A nanobody on the helical face of a bacterial orphan protein

The surface covered by this nanobody was a largely helical face of a bacterial orphan protein, where hydrocarbon and aromatic side chains lay among charged ones and a short loop marked one edge. Each reported effect rested on the assessment of a predicted structure, so structures and outcomes alike were computed, not measured.

Target sequence: MEMKDICPCVNLDCPNHGKCENCTSRHLNKGSLNYCAFYTVLPQLQEAVNASPESPAARKLAAMIETRLETYDKLMAKHGLTKQGQALLLKKVAGFSDY

Starting nanobody: QVQLVESGGGSVQPGGSLRLSCVVSGYSISTYNNGWFRQVPGKGLEWVSGINRYLGLAYYADSVKGRFTISQDNAKNTVYLQMNSLKPEDTAMYYCAASKRFLFSSSSFDYWGKGTQVTVSS

Structure prediction before any mutation:
């Protein structure tokens, strides 16, 4: 089983899809999280904004997260992906690593 | 037409349990963040629990962690709040609510039920 077969990134048109070295390098240059990393930390991001949801910092962070999630939703629809299918890929990726 | 209808409130003794239900019509609960808020007379709304729509993970206010469990049944379009080990300070009007926003703040929620009363007293 190769990473390209279980890559949970919803951007299937990305030339780096399943090519983790290239994907990681690109996102380090951009200062952004790739989708697998973003999805992994999303629970902690929710907890962070819930701690002080009226604060300007929480509102700004939530808006940035929502912008990324809107793109995620569009890519899901574009490629006919389902939440169930993506959950399965994330489970397989977690089982691929022993950390 | 959007409608959120809570039920399952009532009076119980301390240590008792209640299960609140919120039956939703007019939209699919799977497309919203769903949550429960409560209000004690003379105080503002307090967030109790929520489920985000992206991962379906449950979140809780510190005051209810370990005692309350939020869940939802997408086929029945219903949100639940199982309340165990109830305390007098849990006495409040409980509201279900829905939002597209990532924040679990009352100002971020778009749709609200009319509430169901929970009273915990000897």
């Amino acid at each position: 089983m190769e990473m390209k077969d279980i890559c949970p990134c919803v951007n299937l048109d990305c030339p780096n899809h399943g090519k983790c070295e290239n994907c990681t390098s690109r996102h380090l240059n951009k200062g952004s999280l790739n989708y697998c990393a973003f999805y992994t930390v999303l629970p902690q991001l929710q907890e962070a904004v819930n701690a002080s949801p009226e604060s300007p910092a929480a509102r700004k962070l939530a808006a940035m997260i929502e912008t990324r999630l809107e793109t995620y939703d569009k890519l899901m629809a574009k490629h006919g992906l389902t939440k169930q299918g993506q959950a399965l890929l994330l489970k397989k990726v977690a089982g691929f690593s022993d950390y | 037409q959007v409608q959120l209808v809570e039920s399952g409130g009532g009076s119980v003794q301390p240590g008792g349990s209640l299960r609140l239900s919120c039956v939703v019509s007019g939209y699919s609960i799977s497309t919203y963040n769903n949550g429960w808020f409560r209000q004690v007379p003379g105080k503002g709304l307090e967030w109790v629990s929520g489920i985000n729509r992206y991962l379906g993970l449950a979140y809780y206010a510190d005051s209810v962690k370990g005692r309350f469990t939020i869940s939802q049944d997408n086929a029945k379009n219903t949100v639940y709040l199982q309340m165990n080990s109830l305390k007098p300070e849990d006495t409040a009007m409980y509201y279900c609510a829905a939002s597209k926003r990532f924040l679990f703040s009352s100002s971020s929620f778009d749709y609200w039920g009319k509430g169901t009363q929970v009273t915990v007293s000897s």

Residues were numbered sequentially along each chain, not by an antibody scheme. At the outset, the binder's CDR2 loop reached the target's Tyr39, Pro43, Leu69 and Asp73, while CDR3 covered Val49, Ala62, Glu66 and the loop residues Pro53 and Glu54. Every candidate was made by swapping binder residues in the template, the best design up to that point.

The first candidate, L103E+S107P, altered CDR3. Leu103 had rested on the target's Val49, Pro53, Ala58, Arg59 and Ala62, while Ser107 only grazed its Glu54 and Arg59. Relative to the template, the pair greatly weakened the predicted association. No reliable pose emerged. A carboxylate near the target's Glu54 may have been repelled, or proline may have distorted the loop.

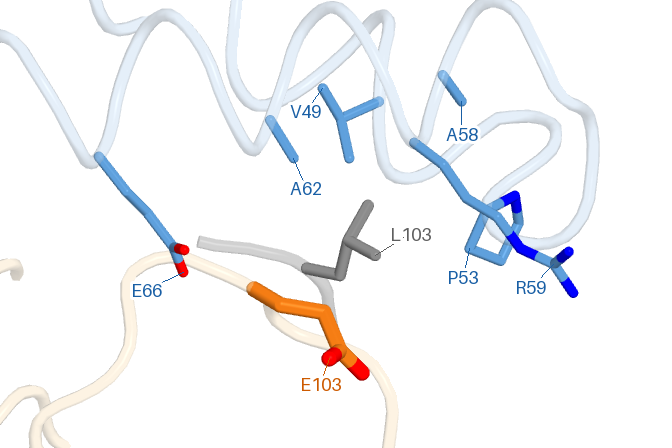
L103E beside the target's Val49, Pro53, Arg59 and Ala62, with the old side chain gray, the new one orange and target residues blue. In every panel, a dashed line is a polar contact in that particular model; some don't hold up in repeat predictions, and the text doesn't count them.

S107T changed only the serine that brushed the target's Glu54 and Arg59. This variant's modelled binding was on par with the template's, and serine was retained. Threonine made the same glancing contacts, so its extra methyl group probably had little to press against.

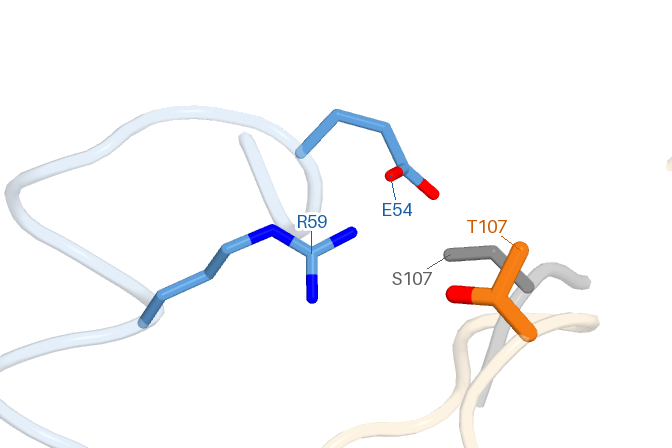
S107T near the target's Glu54 and Arg59.

R53Y+L103P replaced CDR2's Arg53, which formed a salt bridge with the target's Asp73 and a backbone hydrogen bond with Lys83, along with the leucine on the patch around the target's Val49. Given these swaps, predicted binding dropped sharply. The complex could not be placed with confidence. Proline restricts the backbone and lacks an amide hydrogen, which may have upset CDR3, although it was not tested alone.

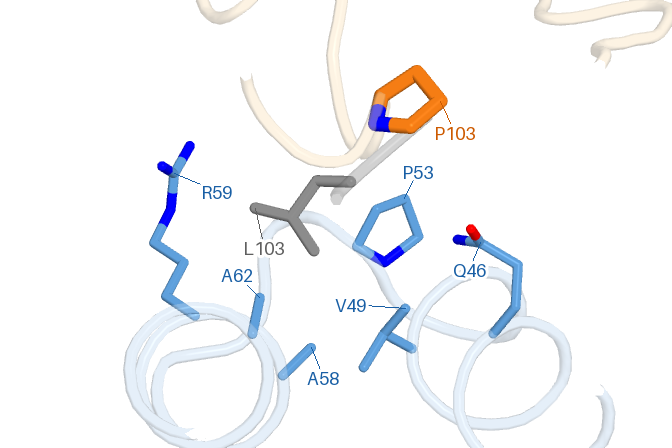
L103P, laid onto the earlier design's pose, with the target's Val49, Pro53, Arg59 and Ala62.

S105T concerned a CDR3 serine that touched the target's Pro53 and hydrogen-bonded to Glu54. The computed verdict was stabilizing, and this candidate became the template. Threonine lay against both target residues without that hydrogen bond, while the binder's Phe104 lost contact with the target's Asn50. The added methyl group plausibly improved the fit against the target's loop.

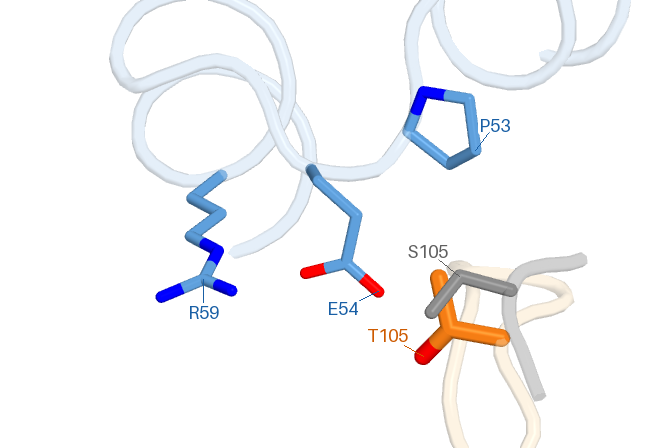
S105T with the target's Pro53, Glu54 and Arg59.

R53Y+L55I exchanged the arginine paired with the target's Asp73 and the CDR2 leucine that sat on its Tyr39, Leu42 and Pro43. Predicted binding afterward was stronger, and both swaps were carried forward. Tyr53 lay against Asp73 and hydrogen-bonded to it, while Ile55 kept the leucine's partners. The binder's Asn52 gained a hydrogen bond to the target's Gln46, and the binder's Tyr54 traded its bonds to Asp73 and Tyr39 for one to Tyr35 and close contact with Tyr39. CDR2 seemed to have settled more snugly, though neither swap could be credited alone.

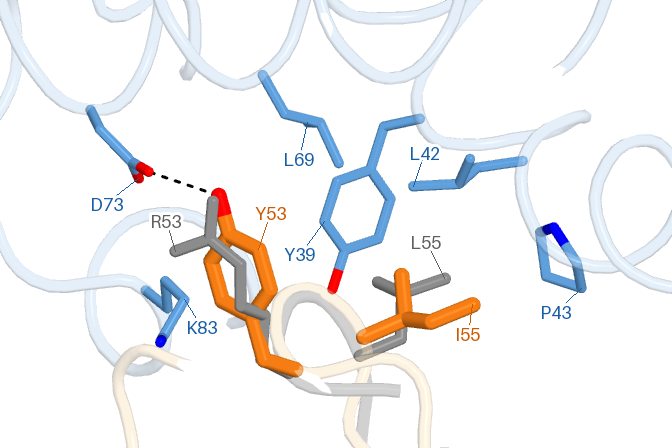
R53Y+L55I among the target's Tyr39, Leu42, Pro43, Asp73 and Lys83.

I55K+L57F involved that isoleucine, on the target's Tyr39, Leu42 and Pro43, and CDR2's Leu57, which touched Pro43. Compared with the template, it weakened the modelled association and was set aside. Lys55 hydrogen-bonded to the backbone of Tyr39 but no longer reached Leu42, and Phe57 found no additional partner. Placing a charge on a hydrophobic patch was a likely cost.

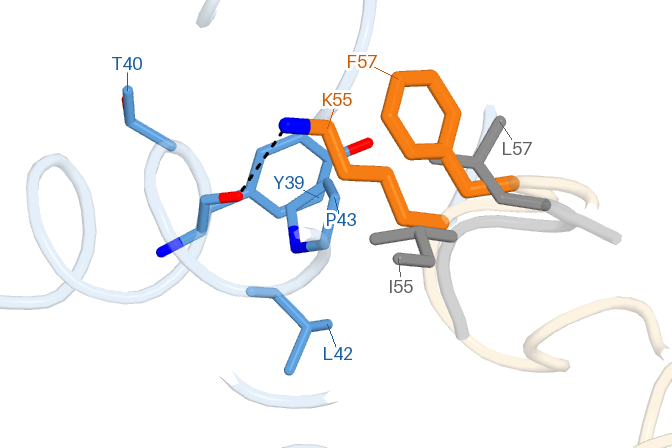
I55K+L57F against the target's Tyr39, Leu42 and Pro43.

I55L+F102L returned leucine to that same patch and replaced CDR3's Phe102, which lay on the target's Ala62, Ile65 and Glu66 and made a backbone hydrogen bond with Gln46. Binding was expected to match the template's, so neither swap was kept. Leu55 missed Leu42, while Leu102 stayed on Ile65 and Glu66 and added backbone hydrogen bonds with Asn50 and Glu66. Both sites apparently accepted another hydrophobic side chain, unless opposing effects cancelled.

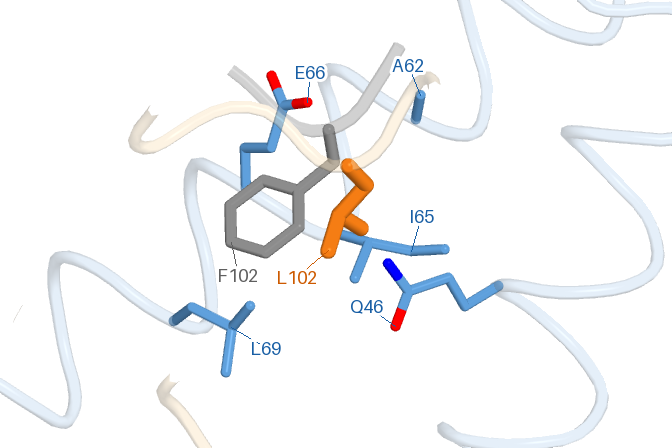
F102L with the target's Gln46, Ala62, Ile65 and Glu66.

Y53S+L103I removed the ring on the target's Asp73 and reshaped the leucine spanning its Val49, Pro53, Ala58, Arg59 and Ala62. With these swaps, computed binding fell steeply. Ser53 held no lasting contact, Ile103 lost Ala58, and the binder's Tyr54 left the target's Tyr35, Tyr72 and Met76 while regaining its bond to Asp73. Serine was probably too short to stand in for tyrosine, though isoleucine's branching near the backbone may also have hurt.

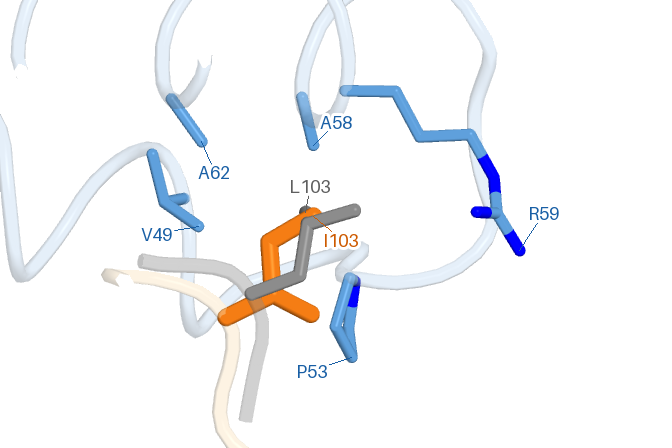
L103I with the target's Val49, Pro53, Ala58, Arg59 and Ala62.

N52D+L103H changed the CDR2 asparagine bonded to the target's Gln46 and the leucine beside its Pro53 and Arg59. The pair was predicted to be strongly destabilizing. No trustworthy arrangement was found, leaving the cause open. Aspartate brings a charge and cannot donate a hydrogen bond as asparagine can, while histidine's rigid ring may have fitted poorly.

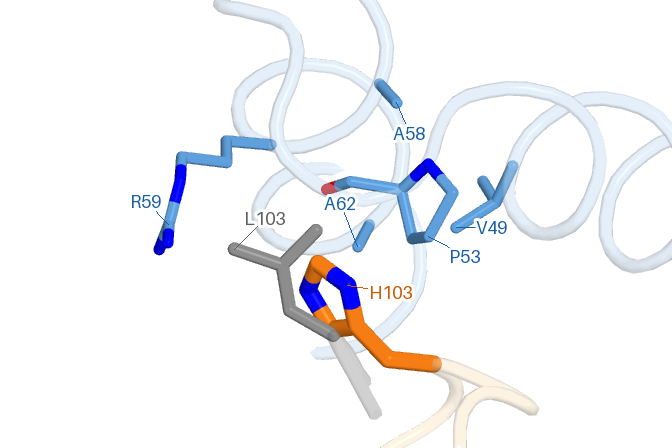
L103H with the target's Val49, Pro53, Arg59 and Ala62.

Y53K+L103I again altered the tyrosine on the target's Asp73 and the leucine on the patch around its Val49. Modelled binding afterward was far weaker. Lys53 made only a backbone hydrogen bond with the target's Lys83, forming no salt bridge to Asp73, and Ile103 lost Arg59. The binder's Asn52 and Tyr54 gave up their bonds to Gln46 and Tyr35, which a new salt bridge from the binder's Lys65 to the target's Glu47 apparently did not offset. Both Ile103 candidates also lacked Tyr53, so the two causes remained entangled.

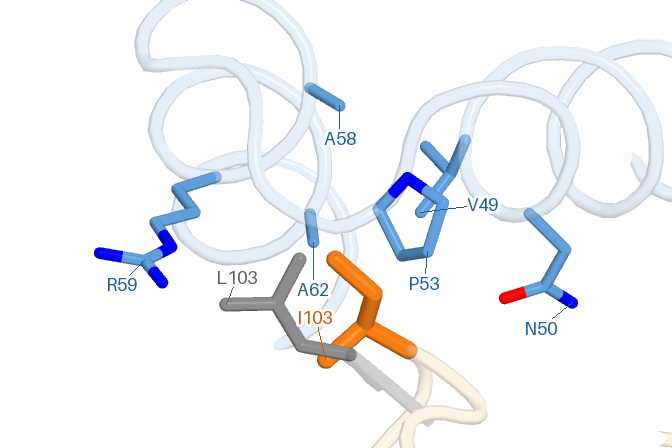
L103I amid the target's Val49, Pro53, Ala58 and Ala62.

Y54F+L103K took the hydroxyl from Tyr54, which bonded to the target's Tyr35 while its ring lay among Tyr39, Leu42, Leu69, Tyr72, Met76 and Lys83. It also replaced the leucine on the target's Val49, Pro53, Ala58, Arg59 and Ala62. Relative to the template, the pair strengthened the predicted association and was adopted. Phe54 kept most of the ring contacts, suggesting that the hydroxyl was dispensable. Lys103 lay along Arg59 and Ala62 and formed a salt bridge with the target's Glu54, which may have outweighed the nearby like charge of Arg59.

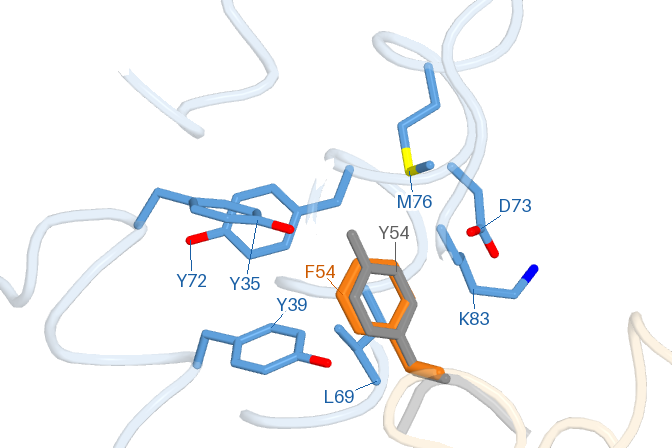
Y54F among the target's Tyr35, Tyr39, Leu69, Tyr72 and Met76.

F54R+F102Y changed two phenylalanines, one in the cluster around the target's Tyr39 and Met76, the other on its Ala62, Ile65, Glu66 and Leu69. This variant's computed binding was much weaker than the template's. It gave no dependable pose. Both swaps put polar groups into largely hydrophobic surroundings, where shedding water was probably costly.

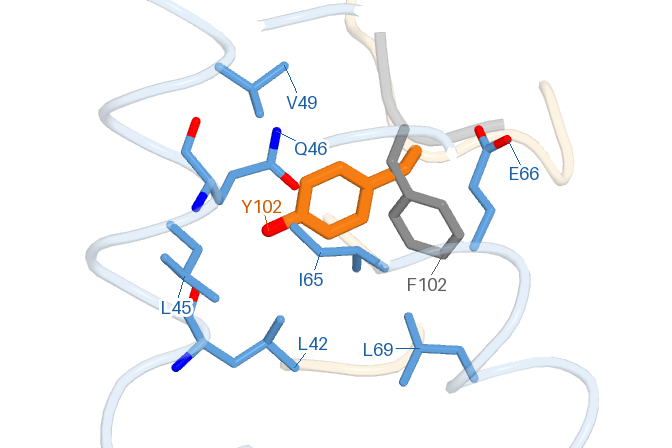
F102Y with the target's Leu42, Gln46, Ile65, Glu66 and Leu69.

Y59W+K103F replaced CDR2's Tyr59, which hydrogen-bonded to the backbone of the target's Pro43 and rested on Gln46 and Glu47, and the lysine paired with the target's Glu54. Given both, expected binding dropped heavily. The model could not settle on a complex. Tryptophan lacks tyrosine's hydroxyl and phenylalanine cannot form a salt bridge, and either ring may have crowded its site.

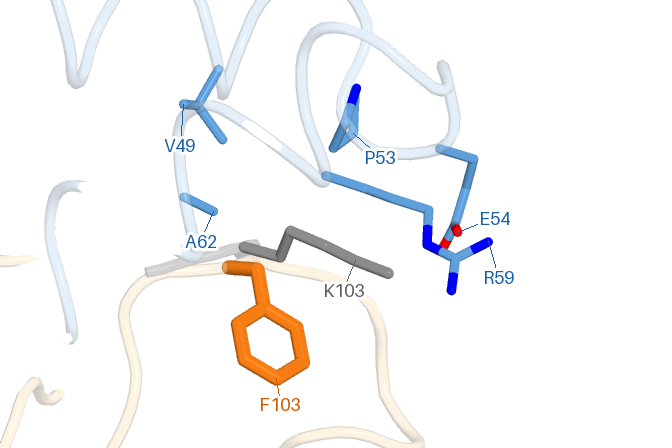
K103F, laid onto the earlier design's pose, with the target's Pro53, Glu54, Arg59 and Ala62.

F54Y+K103N restored the hydroxyl to the ring beside the target's Tyr35 and removed the lysine bridging to its Glu54. The prediction was neutral for binding, and the template stood. Tyr54 bonded to Tyr35 again, and Asn103 hydrogen-bonded to the backbone of the target's Pro53. The salt bridge was thus not essential. This candidate differed from the preceding template only in having asparagine for leucine at 103, which suggested that a suitable polar residue there explained much of the earlier gain.

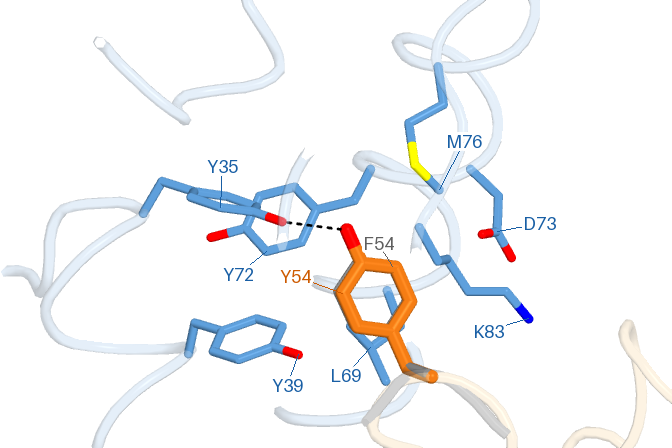
F54Y with the target's Tyr35, Tyr39, Leu69, Tyr72 and Met76.

L57R changed the leucine whose only partner was the target's Pro43. Predicted binding afterward was about the same, and leucine stayed. Arginine touched the same proline, presumably through its hydrocarbon stem with the charge left in water.

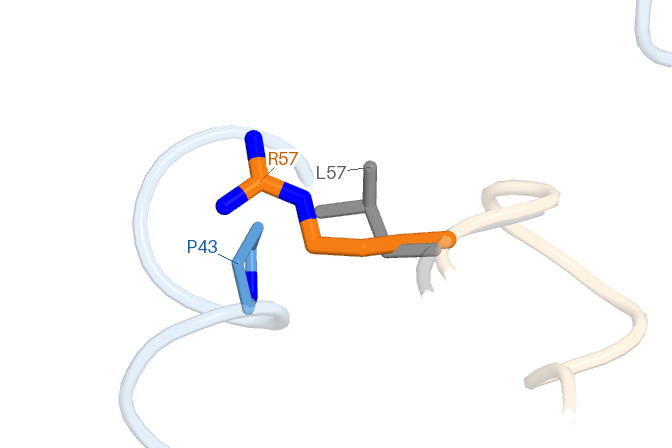
L57R beside the target's Pro43.

F54L+T105N replaced the ring among the target's Tyr35, Tyr39, Leu69, Tyr72, Met76 and Lys83, and the threonine on its Pro53. Against the template, the pair severely weakened the modelled association. No credible pose remained. Leucine may have been too small to span the cluster, or asparagine less suited to the proline ring.

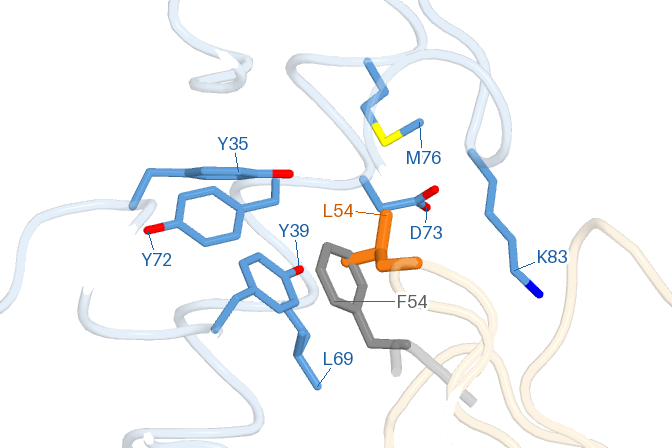
F54L among the target's Tyr35, Tyr39, Leu69, Tyr72 and Met76.

N52Y+F54M altered the asparagine bonded to the target's Gln46 and the phenylalanine in that same cluster. Binding for this variant was predicted to be far below the template's. Its placement was uncertain. Tyrosine may have been too bulky at 52, and flexible methionine a poor substitute for a flat ring.

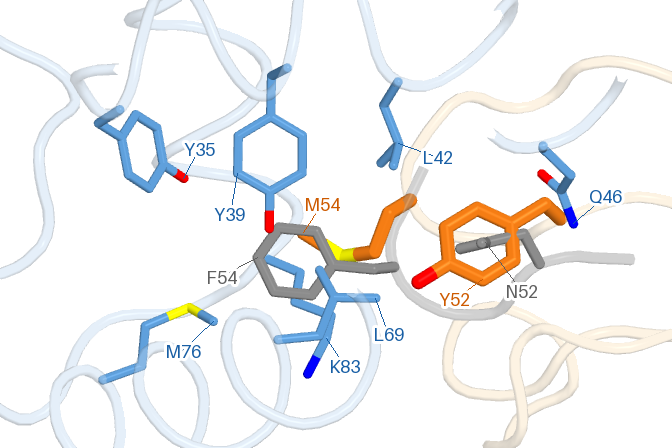
N52Y+F54M with the target's Tyr35, Tyr39, Gln46, Leu69 and Met76.

Y59P removed the tyrosine that lay on the target's Gln46 and Glu47 and bonded to the backbone of Pro43. With this single swap, computed binding fell greatly. No convincing complex was obtained. Proline could supply neither the aromatic face nor the hydroxyl, and may also have disturbed the binder's strand.

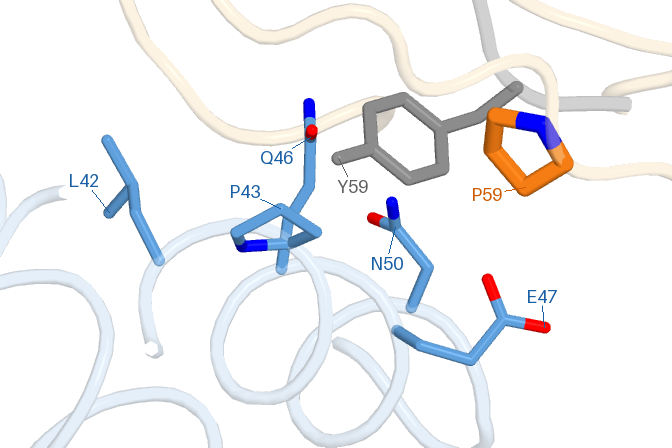
Y59P with the target's Pro43, Gln46 and Glu47.

The best design overall was the template reached with Y54F+L103K, carrying R53Y+Y54F+L55I+L103K+S105T. It was predicted to bind far better than the starting nanobody, with a confidently modelled interface.

Final nanobody: QVQLVESGGGSVQPGGSLRLSCVVSGYSISTYNNGWFRQVPGKGLEWVSGINYFIGLAYYADSVKGRFTISQDNAKNTVYLQMNSLKPEDTAMYYCAASKRFKFTSSSFDYWGKGTQVTVSS

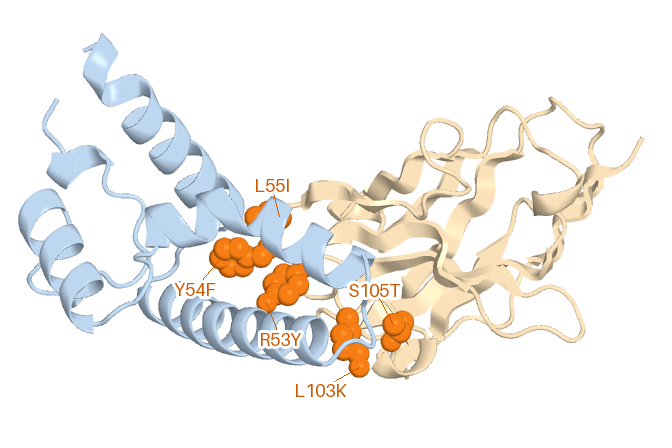
The whole final complex, with the target pale blue, the binder pale orange and the side chains that differ from the start as orange spheres.

In CDR2, the predictions favored phenylalanine or tyrosine at 54 for the cluster around the target's Tyr39, Leu69 and Met76, and a branched hydrophobic residue at 55 over Tyr39 and Pro43. They also favored Tyr53 on the target's Asp73, with Asn52 and Tyr59 meeting Gln46. In CDR3, they favored phenylalanine or leucine at 102 against the target's Ile65, lysine or asparagine at 103 toward its Pro53 and Glu54, and threonine at 105 on that proline. The peripheral binder positions 57 and 107 tolerated arginine and threonine, respectively.

The predictions argued most directly against proline at 59. They also disfavored candidates with a nonaromatic residue at 54, a positive charge at 55, serine or lysine at 53, a replacement for Asn52, or glutamate, proline, isoleucine or an aromatic ring at 103, although each of those warnings came from paired swaps.